# Mutating a minibinder against an Hsp90-activator-like domain

The target is an Activator of Hsp90 ATPase homologue 1/2-like C-terminal domain-containing protein from the Bacteroidota/Chlorobiota group.

Target sequence: MIQVIFYKPIDKTMQTVTHTLHVKASSATVFTKFVNELNEWWPKAYTWSQDTLAEIRIDAQKDGLCTEIGPYGFRCDWGRVTEITPYESLGLKWQISPKREPIPDPTKASDIRMSFEQEGEVTKISLEHYNFELHGEEGDNYCQMMASEYGWPYIFNCFKTYCES

Starting binder, 82 residues: SLEEKQKELLEVIEKLKKYPSLAEIAYNLYIDVLKNKELDTDKAKEKAVKILVKLAKSVLKSGKRQDELFEENDPDYVKKNQ

Co-folded model of the target and the binder:
């Protein structure tokens, strides 16, 4: 008993956000809306350009860039597709630092994995966001913030609302 | 005026230097606008710079708002407004 508590404090290597939601639509519809319709559902307050946003997109192919476009060629790449299986799964590098700067080197960024599992008339979406230690000393705090009600839960609630509107 | 909007933009970019990569992006956009052949009058350039001021302010606000939200979720957070 005491060896377990003393020996193994809160495991900081378990820097993983997990989130699950159910959306009343097919996996093809849910996946397509997630990947191809970011402009319609991604919260603008969670972008650099906010009200001046022209486009936010995922280039839906392996090594495709995830990009925000604003006026006059403003461009920040916020991620990179690492894996994609249409209607089933999506893997991304999350290339946004704890201080909201883009990270040019994807090997210095955290990872997201999503699965889309159709269960009858409903699709179960599962998100894992991990490898926050690659963001440096603020990685643990960043992970906790992304797990909070202001992080992935908020963002995916926007998505669920969009899908079911 | 163009000169007034240029001063305003450069002031915001100075504040953005706490996020150096974003400051560099904003400054390079400003230079690109100044060199853009399709923006060949002061009036056209002023309109573009006004939009860049709005963009730069949005970028700055985005960083500040996120910092505040992340600080509130820190177990050791102390509210600055109280």

Every structure and every binding effect described here is a computational prediction; none of it has been measured.

## 1. Ile25→Tyr, Lys61→Gln and Phe70→Trp

The first template is the starting binder. Its Ile25, on the second helix, packs against target Phe74. On the third helix, Lys61 only grazes target Gln50, while Phe70 sits on target Tyr142 and Met145. This mutant changes all three.

Assessed together, Ile25→Tyr, Lys61→Gln and Phe70→Trp give a binder predicted to underperform the template by a wide margin.

The model does not lack new contacts. Tyr25 packs on Phe74 and Arg75 and hydrogen-bonds to the backbone of Gly73 and Arg75, and Trp70 adds Pro98 and Glu138 to its neighbours. However, binder Leu22 loses Trp48 and Leu29 loses Gly73. Perhaps the bulkier aromatics disturb the packing around them, but the three mutations cannot be separated. The template stays as it was.

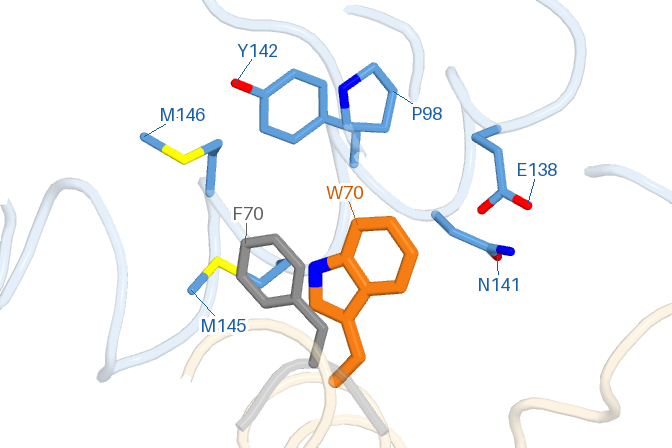
Close-up of Phe70→Trp with target residues Pro98, Glu138, Asn141, Tyr142, Met145 and Met146; the old side chain is gray, the new one orange and the target blue. These views use one predicted model apiece and draw its polar contacts as dashes; a bond that most other predictions lack is treated as absent in the text.

## 2. Ile51→Lys and Ser58→Glu

Both positions lie on the third helix. Ile51 packs on target Pro71 and Tyr72. Ser58 rests on Ser49 and Gln50, and its backbone hydrogen-bonds to Gln50.

Ile51→Lys and Ser58→Glu, when placed in the template, are predicted to shift binding to the target unfavorably, and strongly so.

Lys51 keeps Tyr72 but loses Pro71. Glu58 packs on Gln50 and Asp51 and hydrogen-bonds to the backbone of Asp51, which leaves two negative charges close together. That repulsion, along with a charge replacing a greasy side chain at position 51, is a plausible reason, though the shares are unknown. The starting binder remains the template.

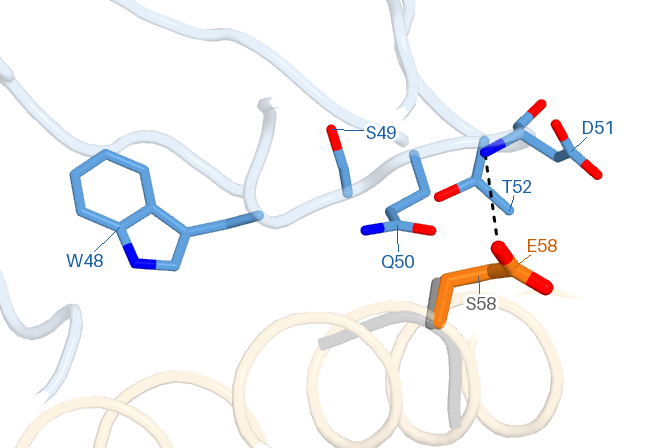
Close-up of Ser58→Glu with target residues Trp48, Ser49, Gln50, Asp51 and Thr52.

## 3. Ser58→Gly

Position 58 changes alone here. In the template, Ser58 has the contacts just described: packing on Ser49 and Gln50, and a backbone hydrogen bond to Gln50.

I'd call Ser58→Gly a predicted winner for binding the target, by a clear margin.

The contacts do not explain why. Gly58 only brushes Trp48 and Gln50, the hydrogen bond is gone, and binder Asn73 also loses its packing on Tyr150. What can be said is that the serine side chain appears dispensable at this spot. The glycine mutant becomes the new template.

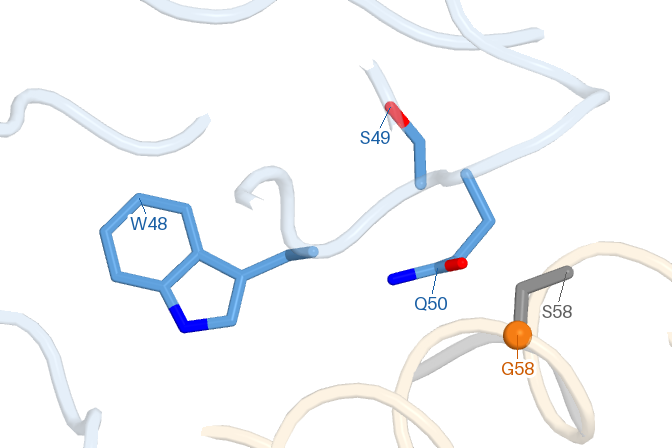
Close-up of Ser58→Gly with target residues Trp48, Ser49 and Gln50.

## 4. Leu22→His, Leu29→Tyr and Ile51→Arg

These mutations hit three greasy contacts. On the second helix, Leu22 packs on target Trp48, Glu101 and Pro102, and Leu29 on Gly73 and Phe74. On the third, Ile51 covers Pro71 and Tyr72.

Computationally, the binder carrying Leu22→His, Leu29→Tyr and Ile51→Arg is predicted to bind far less favorably than the template.

The model finds no trustworthy placement for this mutant, so there are no new contacts to read. Swapping three hydrophobic side chains for more polar ones probably weakens a largely nonpolar surface, but no single mutation can be blamed. The glycine-58 template carries on.

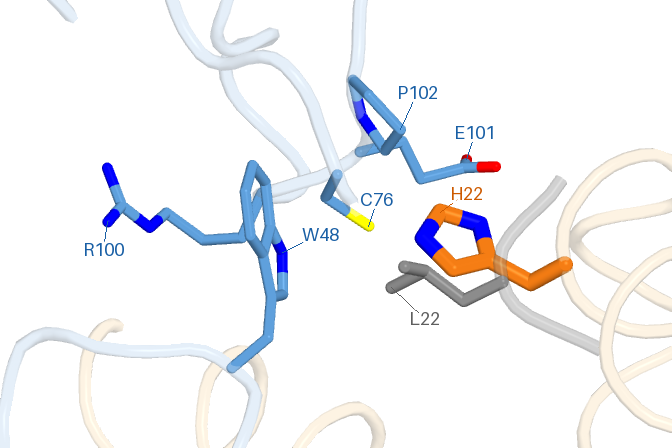
Close-up of Leu22→His, laid onto the earlier design's pose, with target residues Trp48, Cys76, Arg100, Glu101 and Pro102.

## 5. Pro20→Tyr

Pro20 sits at the start of the second helix and makes only light contact with target Glu101.

Assessed alone, Pro20→Tyr yields a binder predicted to underperform the template badly.

On paper the mutant gains: the backbone of Tyr20 hydrogen-bonds to Glu101, and neighbouring Tyr19 now packs on target Lys99. These contacts don't account for the loss. The cause may lie in the binder itself, since proline and tyrosine place very different demands on a backbone, but that is conjecture. Proline stays in the template.

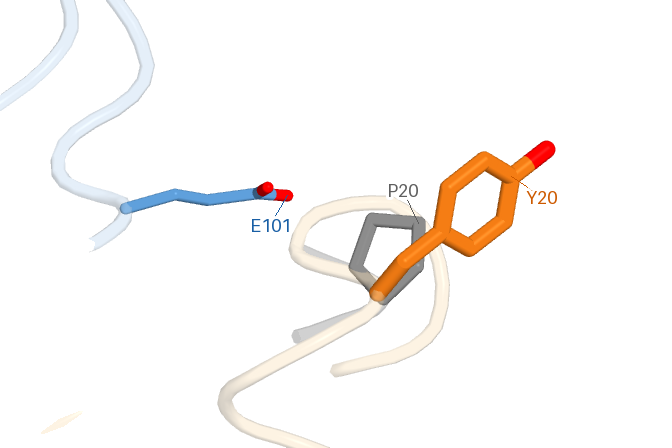
Close-up of Pro20→Tyr with target residue Glu101.

## 6. Leu29→Phe and Phe70→Leu

Here an aromatic ring is added on one helix and removed from the other. Leu29 packs on target Gly73 and Phe74. Phe70 covers Pro98, Asn141, Tyr142 and Met145.

Leu29→Phe and Phe70→Leu, when placed in the template, are expected to shift binding to the target very unfavorably.

Phe29 keeps its old neighbours and adds Tyr72, whereas Leu70 holds only Met145, and the whole binder moves in its pose. The smaller side chain at position 70 probably covers too little, though the paired mutation leaves this unproven. The template is unchanged.

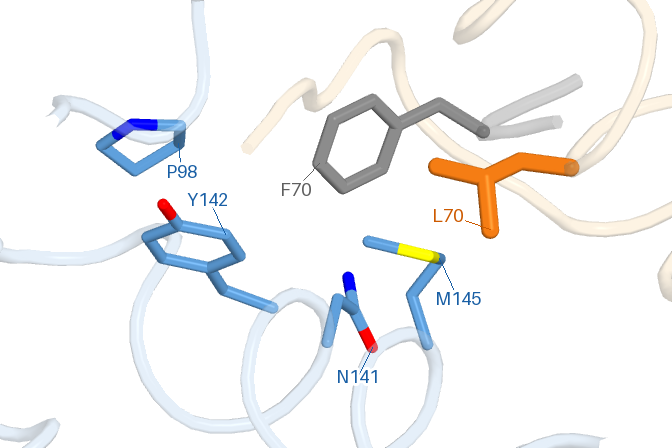
Close-up of Phe70→Leu with target residues Pro98, Asn141, Tyr142 and Met145.

## 7. Val59→Ala

Val59, on the third helix, does two jobs. Its backbone pairs with the backbone of target Trp48 through a hydrogen bond, and its side chain packs on Trp48 and Phe74.

I'd call Val59→Ala a loser for binding the target, with a large predicted penalty.

The backbone hydrogen bond survives, but the side-chain packing on both aromatics disappears. With only this residue changed, the likely reason is lost hydrophobic bulk: alanine is too small to cover what valine covered. Val59 stays in the template.

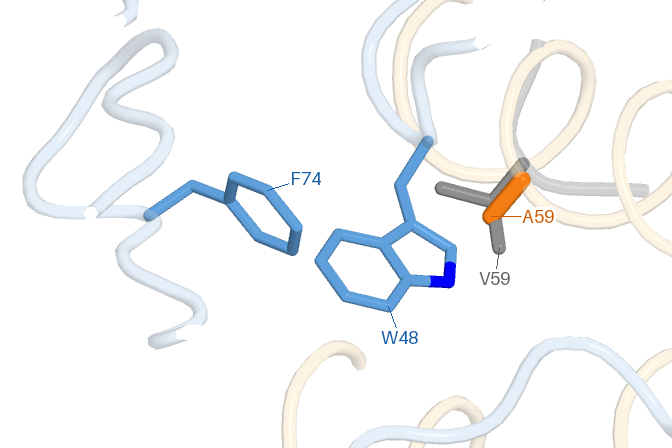
Close-up of Val59→Ala with target residues Trp48 and Phe74.

## 8. Tyr19→Glu

Tyr19 lies in the loop before the second helix, where it packs on target Glu101.

Computationally, the binder carrying Tyr19→Glu is predicted to bind much less favorably than the template.

Glu19 still lies against Glu101, but the pose shifts, and at the far end of the interface Phe70 loses Asn141 and Tyr142. A negative side chain facing a negative target residue is a likely source of the trouble, since the two should repel. The template keeps its tyrosine.

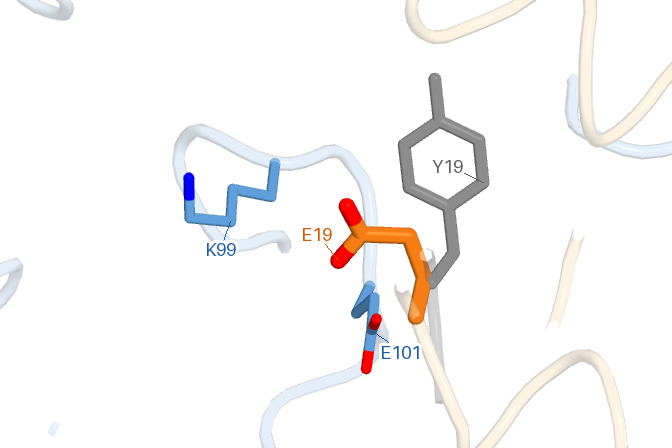
Close-up of Tyr19→Glu with target residues Lys99 and Glu101.

## 9. Ala26→Leu and Asn73→Phe

Both residues contribute little in the template. Ala26, on the second helix, has no steady contact with the target, and Asn73, near the end of the third, just grazes Gln144 and Met145.

Assessed as a pair, Ala26→Leu and Asn73→Phe give a binder predicted to outperform the template clearly.

Leu26 now packs on Phe74. Phe73 packs on Asn141, Gln144, Met145 and Ser148, and its backbone hydrogen-bonds to Asn141. Elsewhere, Ser21 reaches Pro102, the backbone of Leu22 hydrogen-bonds to Glu101, and the side chain of Ser62 hydrogen-bonds to the backbone of Thr47. Added hydrophobic surface at two underused positions is the probable reason, with the credit shared. This mutant becomes the template.

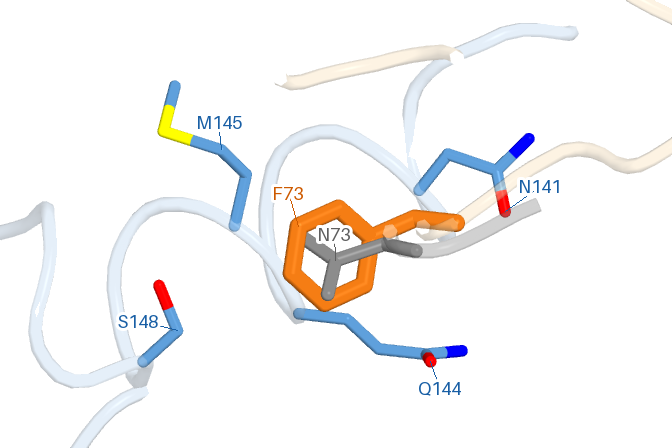
Close-up of Asn73→Phe with target residues Asn141, Gln144, Met145 and Ser148.

## 10. Ile25→Asp and Phe73→Tyr

Ile25 packs on target Phe74. Phe73 has the contacts it has just gained: Asn141, Gln144, Met145 and Ser148, plus its backbone hydrogen bond.

Ile25→Asp and Phe73→Tyr, when placed in the template, are predicted to shift binding to the target unfavorably, by a large amount.

Asp25 barely reaches Phe74 and Arg75, and Tyr73 gives up its former neighbours for Tyr150 alone. Leu22 also loses its contacts with Glu101. A short, charged side chain is a poor substitute for isoleucine against an aromatic ring, which may explain part of the loss; the share due to Tyr73 is unclear. The template holds.

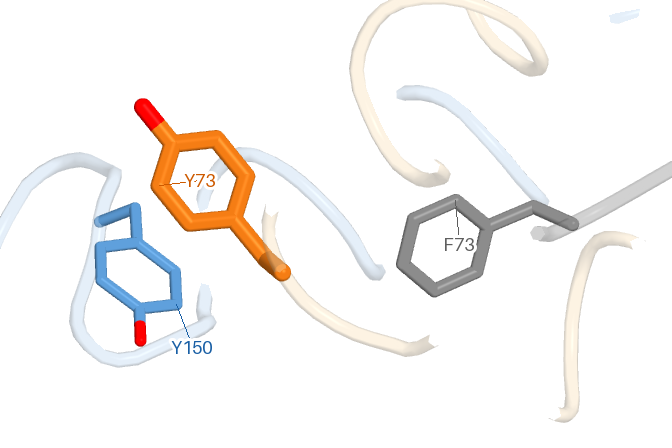
Close-up of Phe73→Tyr, with the old binder laid onto the new pose, and target residue Tyr150.

## 11. Val59→Gly and Gln66→Ile

Val59 packs on Trp48 and shares a backbone hydrogen bond with it. Further along the same helix, the side chain of Gln66 hydrogen-bonds to the backbone of target Pro98 and packs on Arg100.

I'd call the combination of Val59→Gly and Gln66→Ile a loser for binding the target, again with a large predicted drop.

Gly59 hardly touches Trp48 and no longer shares the hydrogen bond. Ile66 keeps Arg100 but cannot replace the polar link to Pro98. Lost bulk at 59 and lost polarity at 66 both fit the result, and the pair does not rank them. Both original residues remain in the template.

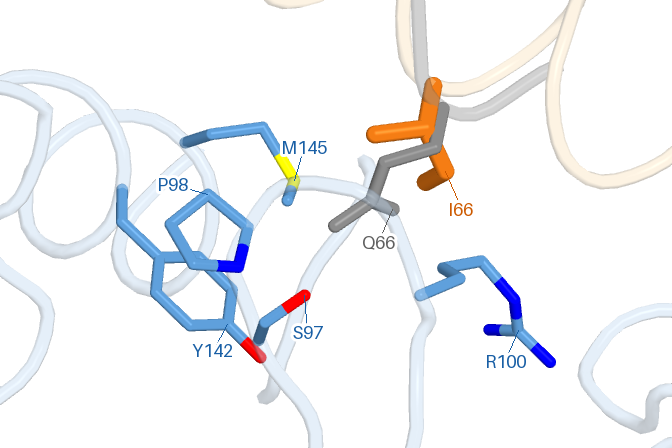
Close-up of Gln66→Ile with target residues Ser97, Pro98, Arg100, Tyr142 and Met145.

## 12. Ile25→Lys, Leu69→Ile and Phe70→Met

In the template, Ile25 packs on Phe74, Leu69 on Met145 and Tyr150, and Phe70 on Pro98, Asn141 and Tyr142.

Computationally, the binder carrying Ile25→Lys, Leu69→Ile and Phe70→Met is predicted to bind favorably compared with the template, by a clear margin.

Lys25 hydrogen-bonds to the backbone of Arg75 and packs on Cys76. Ile69 keeps both of its neighbours, and Met70 trades Pro98 for Met145. Binder Lys18 and Glu72 also gain hydrogen bonds, to Lys99 and Tyr150. Lysine's long, polar-tipped side chain may suit position 25, but the gain belongs to all three mutations together. This mutant is the new template.

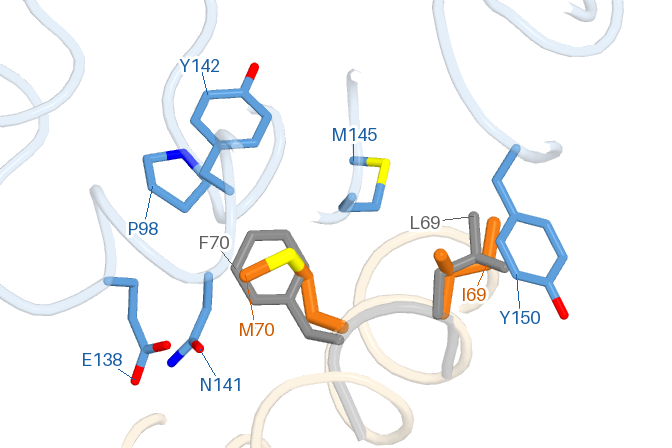
Close-up of Phe70→Met and Leu69→Ile with target residues Pro98, Glu138, Asn141, Tyr142, Met145 and Tyr150.

## 13. Leu55→Phe and Phe73→Val

Leu55, midway along the third helix, packs on target Ser49, Pro71 and Phe74. Phe73 now touches Asn141, Gln144, Met145, Ser148 and Tyr150.

Assessed together, Leu55→Phe and Phe73→Val produce a binder predicted to underperform the template by a wide margin.

Phe55 keeps its neighbours and adds Thr52, but Val73 retains only Gln144. Leu26 also comes away from Phe74. The smaller, non-aromatic side chain at 73 is the more visible loss, though a harmful effect of Phe55 cannot be excluded. The template stays.

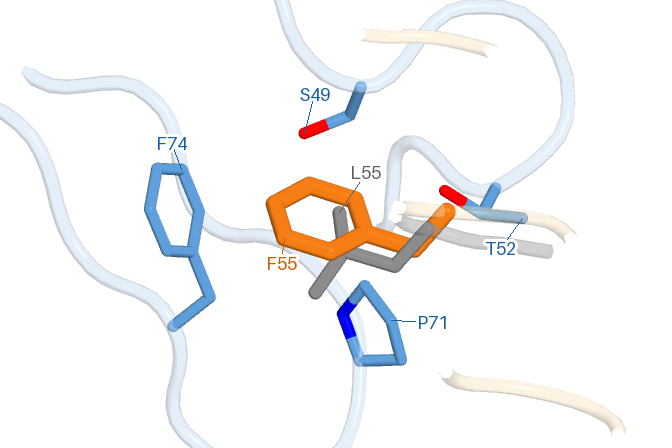
Close-up of Leu55→Phe with target residues Ser49, Thr52, Pro71 and Phe74.

## 14. Leu55→Met and Gln66→Glu

Leu55 has the same three neighbours as before. Gln66 packs on Pro98 and Arg100, and its side chain hydrogen-bonds to the backbone of Pro98.

Leu55→Met and Gln66→Glu, when placed in the template, are predicted to shift binding to the target strongly in the unfavorable direction.

The modelled complex is too uncertain to show what either new side chain touches, so the contacts offer no explanation. A negative charge near Arg100 might even have seemed helpful, which makes the result a caution against reasoning from one charge pair. Leu55 and Gln66 stay.

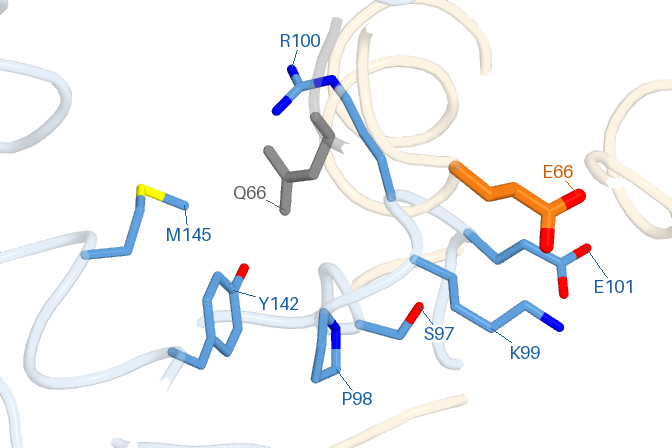
Close-up of Gln66→Glu, laid onto the earlier design's pose, with target residues Ser97, Pro98, Lys99, Arg100, Glu101, Tyr142 and Met145.

## 15. Ser21→Asp, Ala48→Ile and Leu52→Val

Ser21 hydrogen-bonds to target Glu101 through both its backbone and its side chain. Ala48 and Leu52, on the third helix, both pack on Tyr72.

I'd call this trio, Ser21→Asp, Ala48→Ile and Leu52→Val, a loser for binding the target, with a large predicted penalty.

No dependable pose emerges, so the new contacts are unknown. Asp21 would bring a negative charge towards Glu101, a likely liability, but the reshaped packing at 48 and 52 could matter as much. The template is unchanged.

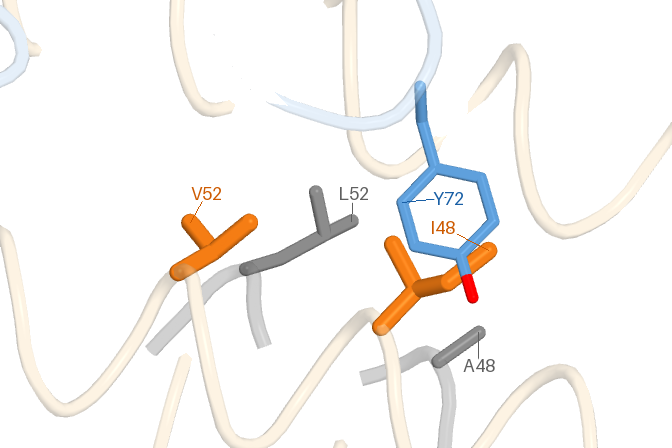
Close-up of Ala48→Ile and Leu52→Val, laid onto the earlier design's pose, with target residue Tyr72.

## 16. Lys61→Tyr

Lys61, on the third helix, just brushes target Gln50.

Computationally, the binder carrying Lys61→Tyr is predicted to bind comparably to the template.

Tyr61 packs properly on Gln50, while Pro20 loses its contact with Glu101 at the other end of the site. The small gain and small loss may cancel, and position 61 seems to be at the edge of what matters. With no predicted advantage, the mutation is not carried forward.

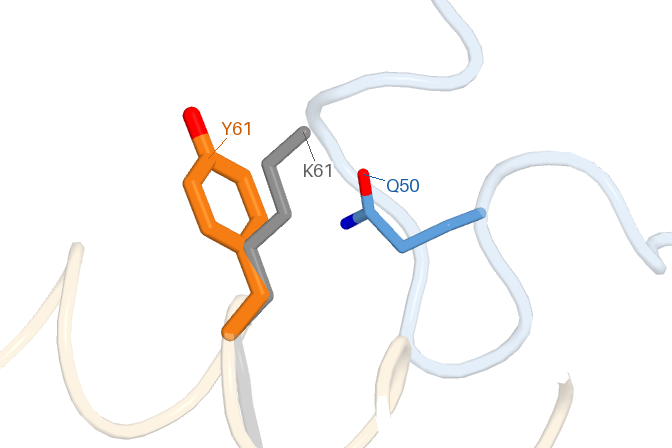
Close-up of Lys61→Tyr with target residue Gln50.

## 17. Lys25→Glu and Phe73→Tyr

Lys25 hydrogen-bonds to the backbone of Arg75 and packs on Cys76. Phe73 packs on Asn141, Gln144, Met145, Ser148 and Tyr150.

Assessed as a pair, Lys25→Glu and Phe73→Tyr give a binder predicted to underperform the template, plainly though not drastically.

Glu25 still hydrogen-bonds to the backbone of Arg75 and packs on Phe74. Tyr73 leaves its old neighbours for Pro43 and Ala45, with a hydrogen bond to the backbone of Lys44. Contacts made by Pro20, Leu29 and Ser62 disappear too. The added hydroxyl may sit poorly where phenylalanine packed, but the pair leaves this open. The template remains.

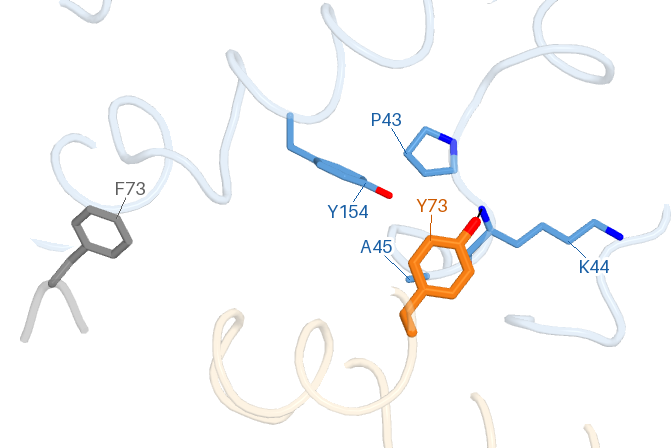
Close-up of Phe73→Tyr, with the old binder laid onto the new pose, and target residues Pro43, Lys44, Ala45 and Tyr154.

## 18. Lys18→Tyr, Ile51→Tyr and Leu52→Tyr

The backbone of Lys18, in the loop before the second helix, hydrogen-bonds to target Lys99. Ile51 packs on Pro71 and Tyr72, and Leu52 on Tyr72.

Lys18→Tyr, Ile51→Tyr and Leu52→Tyr, when placed in the template, are predicted to shift binding to the target very unfavorably.

Again the model gives no reliable pose. Two bulky tyrosines side by side probably fit worse against Pro71 and Tyr72 than the aliphatic pair, but the contacts cannot confirm it. The template survives.

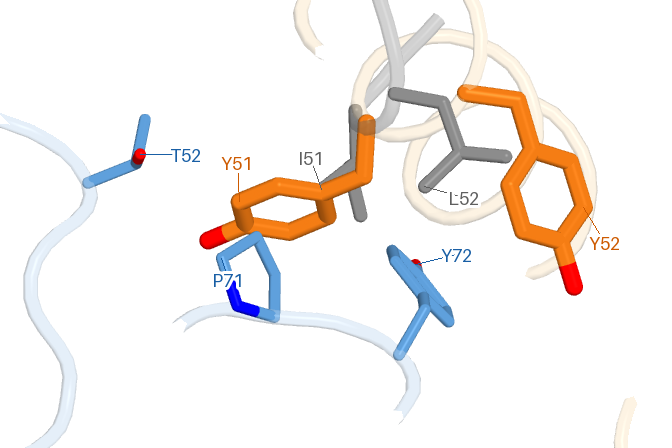
Close-up of Ile51→Tyr and Leu52→Tyr with target residues Thr52, Pro71 and Tyr72.

## The best design

The best binder is the template set by mutant 12. It carries Ile25→Lys, Ala26→Leu, Ser58→Gly, Leu69→Ile, Phe70→Met and Asn73→Phe, and its predicted binding is far better than that of the starting design.

Final binder: SLEEKQKELLEVIEKLKKYPSLAEKLYNLYIDVLKNKELDTDKAKEKAVKILVKLAKGVLKSGKRQDEIMEEFDPDYVKKNQ

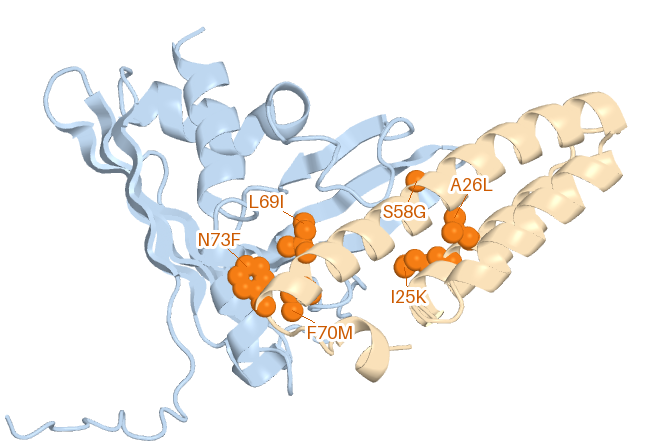
The whole final complex, with the target pale blue, the binder pale orange and the side chains that differ from the start shown as orange spheres.

## What this target wants from a binder

The predictions favor a greasy stripe along the binder's second and third helices. Leu22, Leu26, Leu29, Ile51, Leu52, Leu55 and Val59 lie against target Trp48, Pro71, Tyr72, Phe74 and Pro102. The firmest lesson is at 59, where trimming valine to alanine alone is costly. Polar or charged replacements at 51 appear only in losing mutants, as does tyrosine there, but always in company.

At the far end of the third helix, the predictions favor hydrophobic side chains at 69, 70 and 73, facing Met145 and Tyr150 among others. Phenylalanine at 73 arrives in a winning pair, while tyrosine and valine there appear only in losing ones. Methionine at 70 belongs to a winning trio; tryptophan and leucine do not.

Polar groups pay at particular points. Gln66 reaches the backbone of Pro98, and Lys25 that of Arg75. Glutamate at 25 makes the same hydrogen bond yet sits in a losing pair, so that bond alone is no guarantee.

Near target Glu101, the predictions favor keeping Tyr19 and Pro20, and they warn against acid at 19. Acid at 21 is suspect but untested alone. At 58, glycine beats serine, while position 61 tolerates change. Above all, extra contacts in a model do not ensure better predicted binding.